Side-chain choices for a nanobody against YhbY

A surface that mixes hydrocarbon with charged and amide groups poses a chemical problem: a binder must cover the oily parts without depriving the polar ones of hydrogen bonds. The site considered here, formed by helices and loops of the ribosome assembly RNA-binding protein YhbY from Bacillota, was such a surface. None of these nanobodies was made or assayed, so all structures and binding effects were predictions.

Target sequence: MTSKQRAKLRSLAMKTEPIYQIGKGGVSAAMLEGLSAALEKRELIKITVLRTCEQKASQIIEALARQLNAEPVTAVGNKIVLYRRSANENIEHIEF

Starting nanobody: QVQLQESGGGLVQPGGSLRLSCAASGFDFSLLGMNWVRQAPGEGREWVSSITHNGGRKYYADSVKGRFTIARDNVKNTLYLLMDSLKSDDTAVYYCARQVTLFGSDPEEDFSWGQGTQVTVSS

Backbone model:
């Protein structure tokens, strides 16, 4: 991923509303399935890490990126952002 | 409700080949990575191979690299393990497992397991 591509994703992330929250319960199999489905629909998703979560946002983003086969875009404050290009040809893909 | 059913095991001679299958239901198979894990008699469970949700990346334990191939068919909701050049050390029960991660708990407890299929490699 180039610096220009990464800057584009960060810019889009500023306009993206969070769609999931992670708290002290962590990340379940059902949540991973939901996150993967969201990536297939939106390609770029934002997740809030609640104060009740013991892991740092930086640790969570790396584990999620690995498990979901996604790019870790940013982990700033209590927000993390992931990107994964969707194989679904019927959506509006993020273009670089 | 999640169901994983392994099949295709059997008795083979050293150097032989087998193809294992795992039929999956009760979840959206195409959204998650999948794993093969094996357990030899008297041993702990050993990770064998993993594949990403779309099949784009495949990973292998050093002990099987070059001999085993993992594959998936997201239309048929089926995971495969193609085993070539089998050795006596490959004798084990082979399990199909979902790829999951949970924070705040033991990650090894996060896997859903099938019933397993026995592979026996004997001279």
């Amino acid at each position: 991923m180039t610096s220009k591509q990464r800057a584009k994703l960060r810019s889009l992330a500023m306009k993206t509303e969070p769609i999931y929250q992670i708290g002290k319960g962590g990340v379940s199999a059902a949540m991973l399935e939901g996150l993967s489905a969201a990536l297939e629909k939106r390609e770029l998703i934002k997740i809030t890490v609640l104060r009740t979560c013991e892991q740092k946002a930086s640790q969570i983003i790396e584990a999620l990126a690995r498990q979901l086969n996604a790019e870790p875009v940013t982990a700033v404050g209590n927000k993390i952002v992931l990107y994964r290009r969707s194989a679904n040809e019927n959506i509006e893909h993020i273009e670089f | 409700q999640v169901q994983l059913q392994e099949s295709g095991g059997g008795l083979v001679q050293p150097g032989g080949s087998l193809r294992l299958s795992c039929a999956a239901s009760g979840f959206d198979f195409s959204l998650l990575g999948m794993n093969w894990v094996r357990q030899a008699p008297g041993e702990g469970r050993e990770w064998v191979s993993s594949i990403t949700h779309n099949g784009g990346r495949k990973y292998y334990a050093d002990s099987v690299k070059g001999r085993f191939t993992i594959a998936r068919d997201n239309v048929k909701n089926t995971l495969y393990l193609l085993m070539d050049s089998l050795k006596s050390d490959d004798t084990a029960v082979y399990y199909c497992a979902r790829q999951v991660t949970l924070f705040g708990s033991d990650p090894e407890e996060d896997f859903s397991w099938g019933q397993g299929t026995q592979v026996t490699v004997s001279s």

Residues were numbered sequentially along each chain, not by an antibody scheme, and CDR1 to CDR3 denote the binding loops. Each design was built from and compared with the parent sequence, meaning the best one so far.

The first design changed binder Gly33 to Pro in CDR1, where glycine had no lasting contact with the target. Applied to the parent sequence, the replacement was predicted to disfavor binding. The variant could not be placed reliably on the target, so no contacts explained the loss. Proline restricts the backbone, which may have been costly in this sequence background.

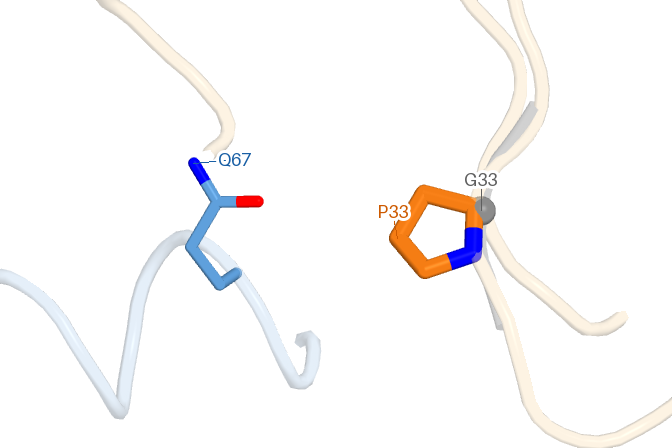
Binder Gly33 to Pro, overlaid on the parent pose near target Gln67, with the old residue gray, the new one orange and the target blue. These views use one predicted model apiece and draw its polar contacts as dashes; a bond that most other predictions lack is treated as absent in the text.

In CDR2, binder His53, which lay against target Arg84, was changed to Ile. Against the parent sequence, this variant lost on predicted affinity. Its binding geometry was uncertain, but a branched hydrocarbon may have been a poor substitute for a flat, polar ring beside arginine.

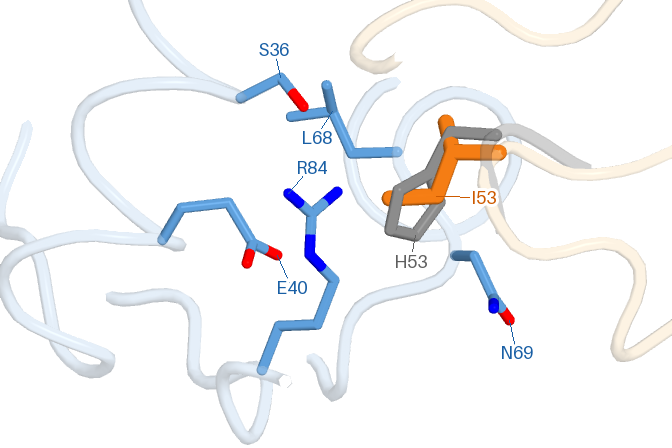
Binder His53 to Ile, overlaid on the parent pose among target Ser36, Glu40, Leu68, Asn69 and Arg84.

Binder Gln99 to Ser shortened a CDR3 residue that touched and hydrogen-bonded to target Gln67. Placed in the parent sequence, it shifted computed binding unfavorably. No dependable complex emerged, though serine was probably too short to span the same gap.

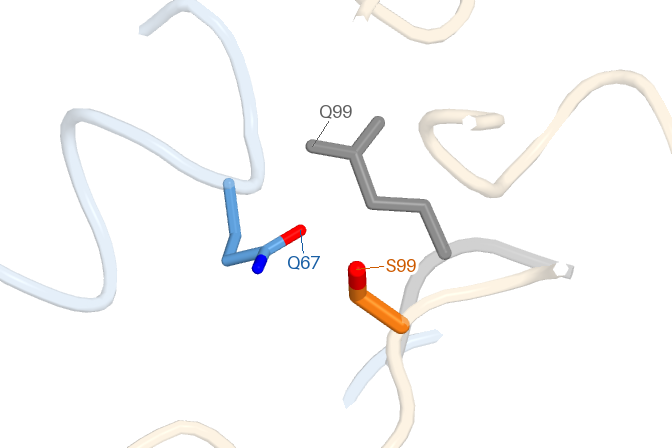
Binder Gln99 to Ser beside target Gln67.

The next design combined binder Leu31 to Val with Gln99 to Thr. Leu31 had rested on target Glu33, Ser36 and Ala37, with a backbone hydrogen bond to Ser36, while Gln99 had engaged target Gln67. The pair compromised modelled affinity and gave no trustworthy pose. Both new side chains were shorter and may have lost reach, but their effects could not be separated.

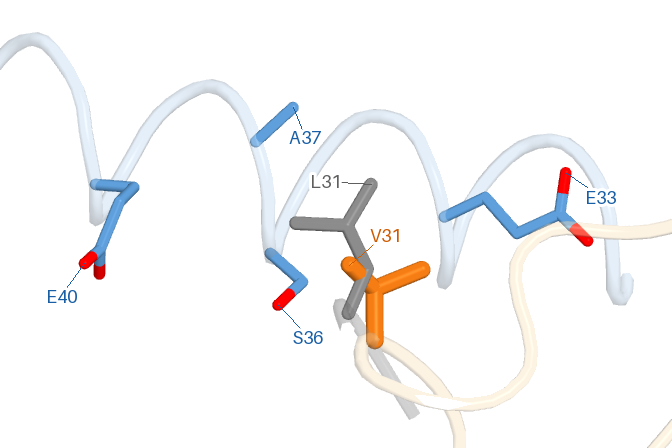
Binder Leu31 to Val near target Glu33, Ser36, Ala37 and Glu40.

Binder Leu31 to Thr, made alone, altered the same contact with target Glu33, Ser36 and Ala37. The variant was predicted to bind worse, and its position on the target was unresolved. Threonine, like valine, branches close to the backbone, so leucine's longer nonpolar arm probably covered this helix better.

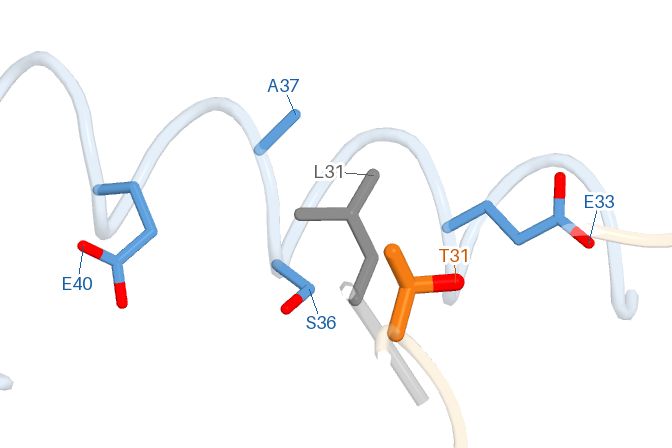
Binder Leu31 to Thr near target Glu33, Ser36, Ala37 and Glu40.

Binder Thr101 to Arg lengthened a CDR3 residue that only grazed target Val27 and Ser28. Applied to the parent sequence, it favored predicted binding and was carried forward. Arginine lay against target Ser28 and hydrogen-bonded to the backbone of target Gly25. Binder Val100 also gained a backbone-to-backbone hydrogen bond with target Ala29, while binder Gln99 lost its bond to target Gln67. A long hydrogen-bond donor seemed to secure CDR3 along the target loop well enough to outweigh that loss.

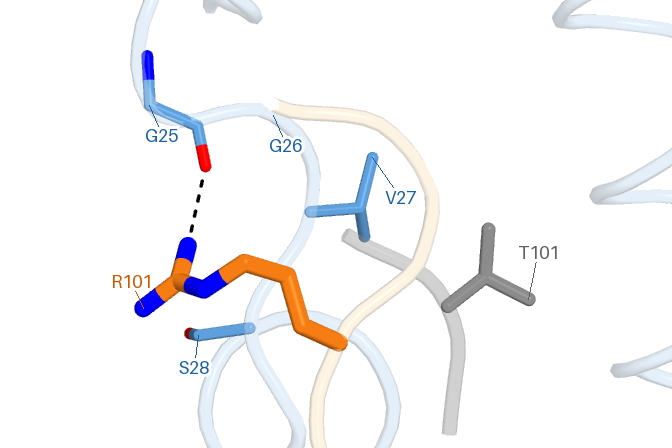
Binder Thr101 to Arg along target Gly25, Gly26, Val27 and Ser28, with the earlier binder overlaid on the new pose.

Binder Leu32 to Phe enlarged a CDR1 side chain that sat against the target's own Leu32 and Glu33. Against the parent sequence, the variant lost heavily on computed affinity. No reliable pose was found, but a rigid aromatic ring may have been too bulky for the space beside the helix.

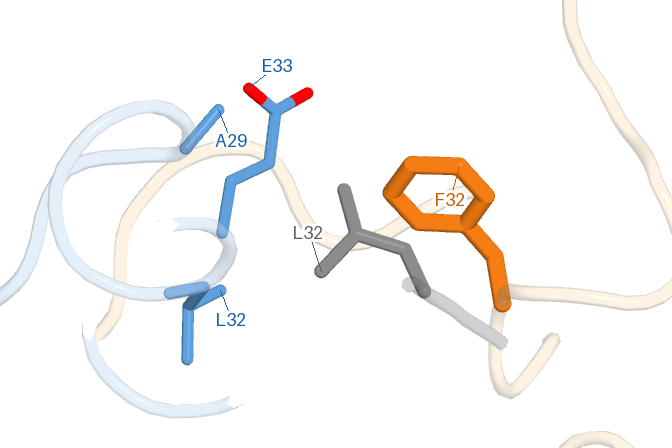
Binder Leu32 to Phe facing target Ala29, Leu32 and Glu33.

Binder Leu31 to Thr and Leu32 to Phe were then made together, removing leucines that between them covered target Leu32, Glu33, Ser36 and Ala37. Predicted binding shifted sharply for the worse, and the complex was poorly defined. Each replacement had been unfavorable alone, and shrinking one side chain apparently did not compensate for enlarging its neighbor.

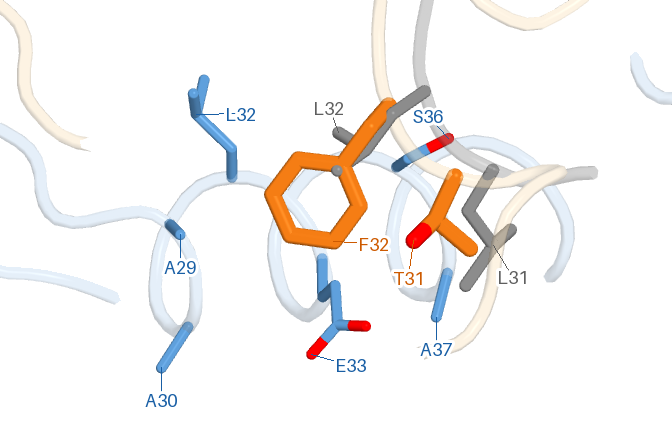
Binder Leu31 to Thr and Leu32 to Phe near target Ala29, Leu32, Glu33, Ser36 and Ala37.

Binder Gly104 to Asp added a side chain where CDR3 lightly brushed target Lys24, Gly25, Gly26 and Gln55. The replacement compromised predicted affinity. Aspartate found no stable partner, despite the nearby lysine. Glycine's small size or backbone freedom may have mattered more here than an opportunity to pair charges.

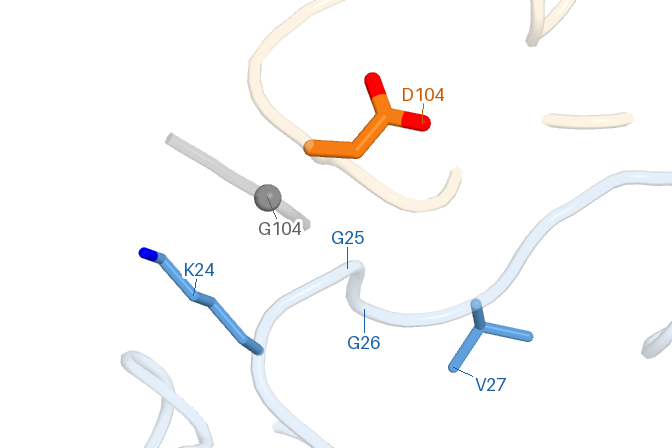
Binder Gly104 to Asp near target Lys24, Gly25, Gly26 and Val27.

Another design paired binder Leu32 to Asp with His53 to Asn. The leucine had touched target Leu32 and Glu33, and the histidine target Arg84. This variant was predicted to bind far worse and had no convincing pose. A carboxylate facing a leucine and a glutamate would plausibly lose hydrophobic contact and add repulsion, although the missing histidine ring could also have contributed.

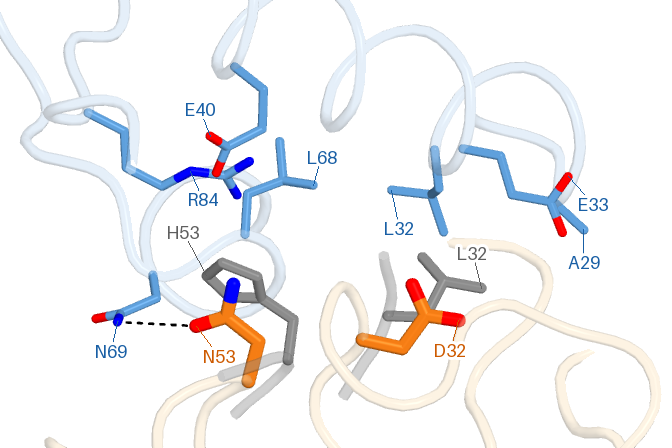
Binder Leu32 to Asp and His53 to Asn, with target residues including Leu32, Glu33, Asn69 and Arg84.

Binder Gly56 to Asp changed a CDR2 position with no persistent target contact. Applied to the parent sequence, it strongly favored modelled binding and was kept. Aspartate formed a hydrogen bond with target Asn69, and in CDR3 binder Leu102 gained contact with target Leu64. Unlike the aspartate at binder position 104, this one found a partner, an amide able to donate to its carboxylate, which probably accounted for part of the gain.

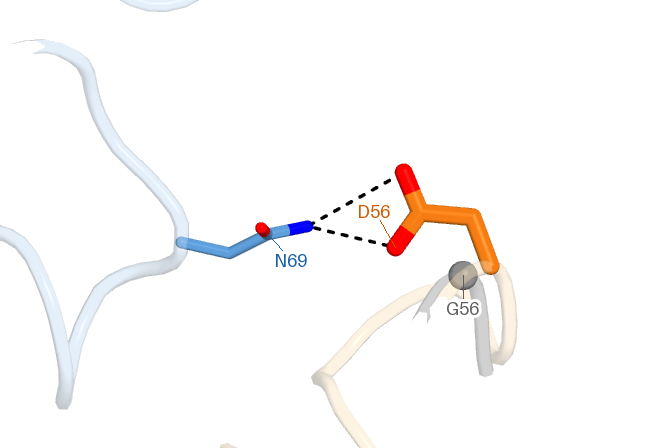
Binder Gly56 to Asp beside target Asn69.

Binder His53 to Tyr and Arg57 to Tyr came next. In this parent the histidine lay against target Asn69 and Arg84, while the arginine only skimmed Asn69. The double variant lost by a wide margin on predicted affinity and could not be positioned with confidence. Two large rings may have crowded the region around target Asn69, but neither could be blamed individually.

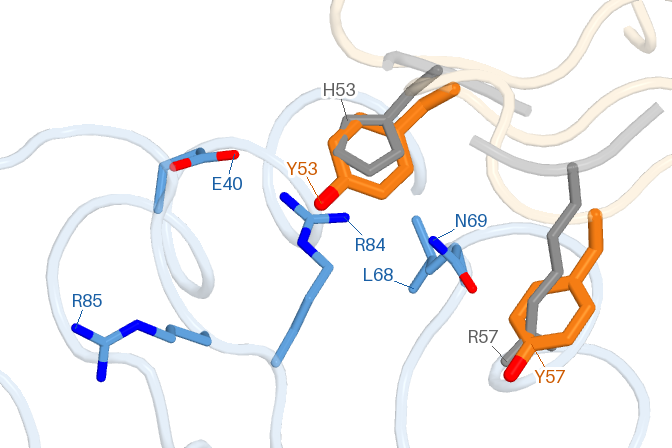
Binder His53 to Tyr and Arg57 to Tyr near target Glu40, Leu68, Asn69, Arg84 and Arg85.

In CDR1, binder Asp28 to Thr was combined with Gly33 to Pro. The aspartate had a backbone hydrogen bond to target Glu33, and the glycine still had no regular partner. Placed in the parent sequence, the pair shifted computed binding favorably, and both were carried forward. Threonine kept the backbone bond and added a further hydrogen bond and close contact with target Glu33. Proline settled against target Gln67, while binder Leu102 lost contact with target Leu64.

Removing a negative charge that had started out close to target Glu33 plausibly helped, but the threonine was never tried alone. Proline by itself had been unfavorable in the starting sequence, so either its effect depended on the other replacements or threonine outweighed its cost.

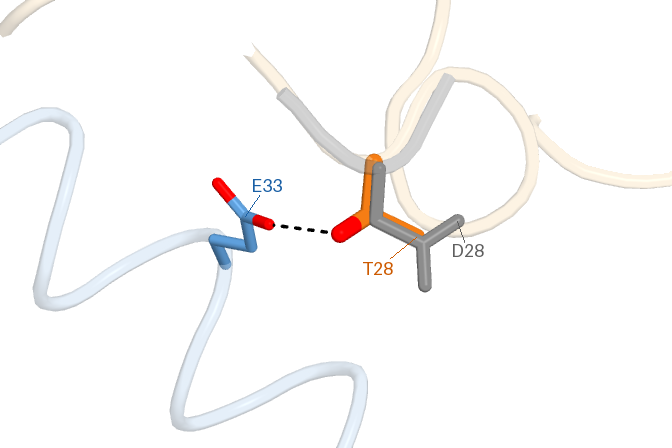
Binder Asp28 to Thr beside target Glu33.

Binder Arg57 to Lys kept the positive charge at a position in glancing contact with target Asn69. The replacement left predicted affinity about the same and was not adopted. Lysine did hydrogen-bond to Asn69, but such a bond may merely have replaced one with water.

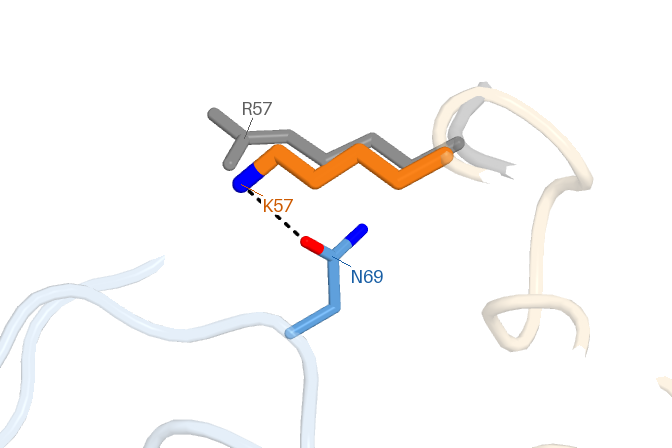
Binder Arg57 to Lys beside target Asn69.

Binder Glu108 to Asp shortened a CDR3 side chain that had no sustained contact with the target. The variant was predicted to bind about as well, and the parent sequence was retained. Aspartate made no lasting contact either, suggesting that this position lay outside the interface.

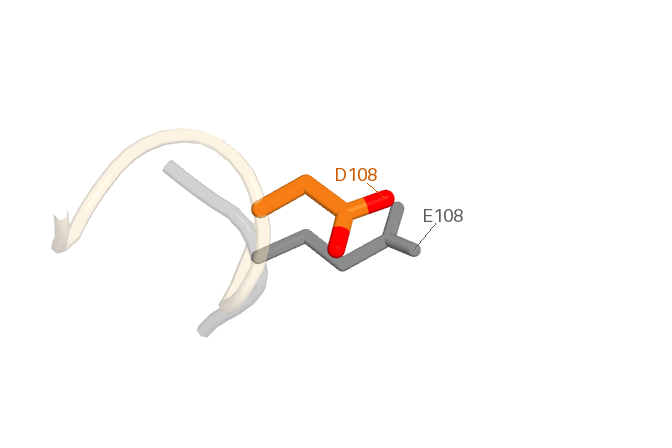
Binder Glu108 to Asp, with no target residue near enough to be drawn.

Binder Leu32 to Tyr replaced a side chain that, in this parent, rested on target Leu32. Applied to the parent sequence, it strongly disfavored predicted binding. Tyrosine touched and hydrogen-bonded to target Glu33 but did not keep the contact with target Leu32. Binder Thr28 lost its backbone bond and packing with target Glu33, which binder Leu31 now touched, and binder Leu102 traded target Gln67 for Leu64. As with phenylalanine, the ring probably fitted poorly, and a new hydrogen bond did not repay the disruption.

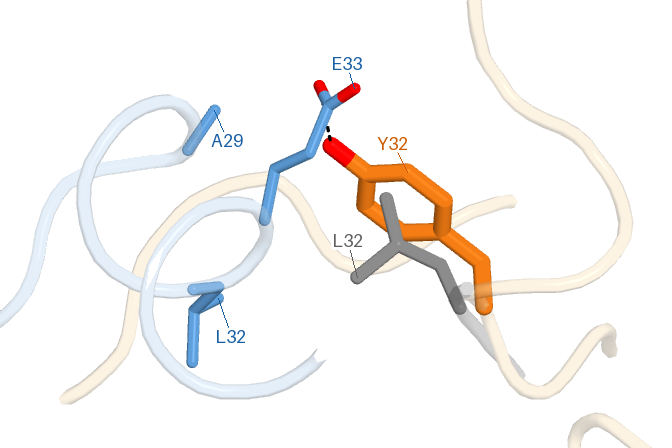
Binder Leu32 to Tyr facing target Ala29, Leu32 and Glu33.

The best design overall carried Asp28 to Thr, Gly33 to Pro, Gly56 to Asp and Thr101 to Arg. It was predicted to bind far better than the starting nanobody, with a confidently modelled interface.

Final nanobody: QVQLQESGGGLVQPGGSLRLSCAASGFTFSLLPMNWVRQAPGEGREWVSSITHNGDRKYYADSVKGRFTIARDNVKNTLYLLMDSLKSDDTAVYYCARQVRLFGSDPEEDFSWGQGTQVTVSS

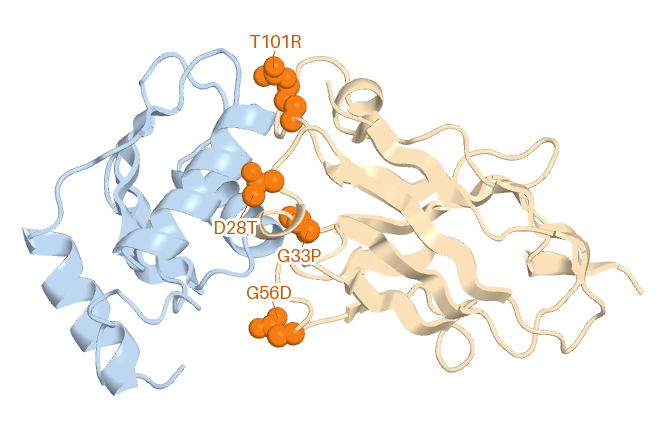
The whole final complex, with the target pale blue, the binder pale orange and the side chains that differ from the start as orange spheres.

In CDR1, the predictions favored leucines at binder positions 31 and 32, the first covering target Ser36 and Ala37 and the second meeting target Leu32. They also favored, as a pair, a neutral hydroxyl side chain at binder position 28 beside target Glu33 and proline at 33 against target Gln67. In CDR2, they preferred histidine at 53 against target Asn69 and Arg84, and a hydrogen-bond acceptor, aspartate, at 56, which joined binder Thr52 and Asn54 around target Asn69.

In CDR3, the predictions favored long polar side chains: glutamine at 99, again bonded to target Gln67 in the final model, and arginine at 101, reaching the backbone of target Gly25. Binder Val100 and Leu102 supplied backbone hydrogen bonds, and Phe103 covered target Gln55, Ile60 and Ala63, although these positions were never varied. On the binder, the predictions argued against shorter side chains at 31 or 99, aromatic rings and probably an acid at 32, isoleucine at 53, and aspartate in place of Gly104.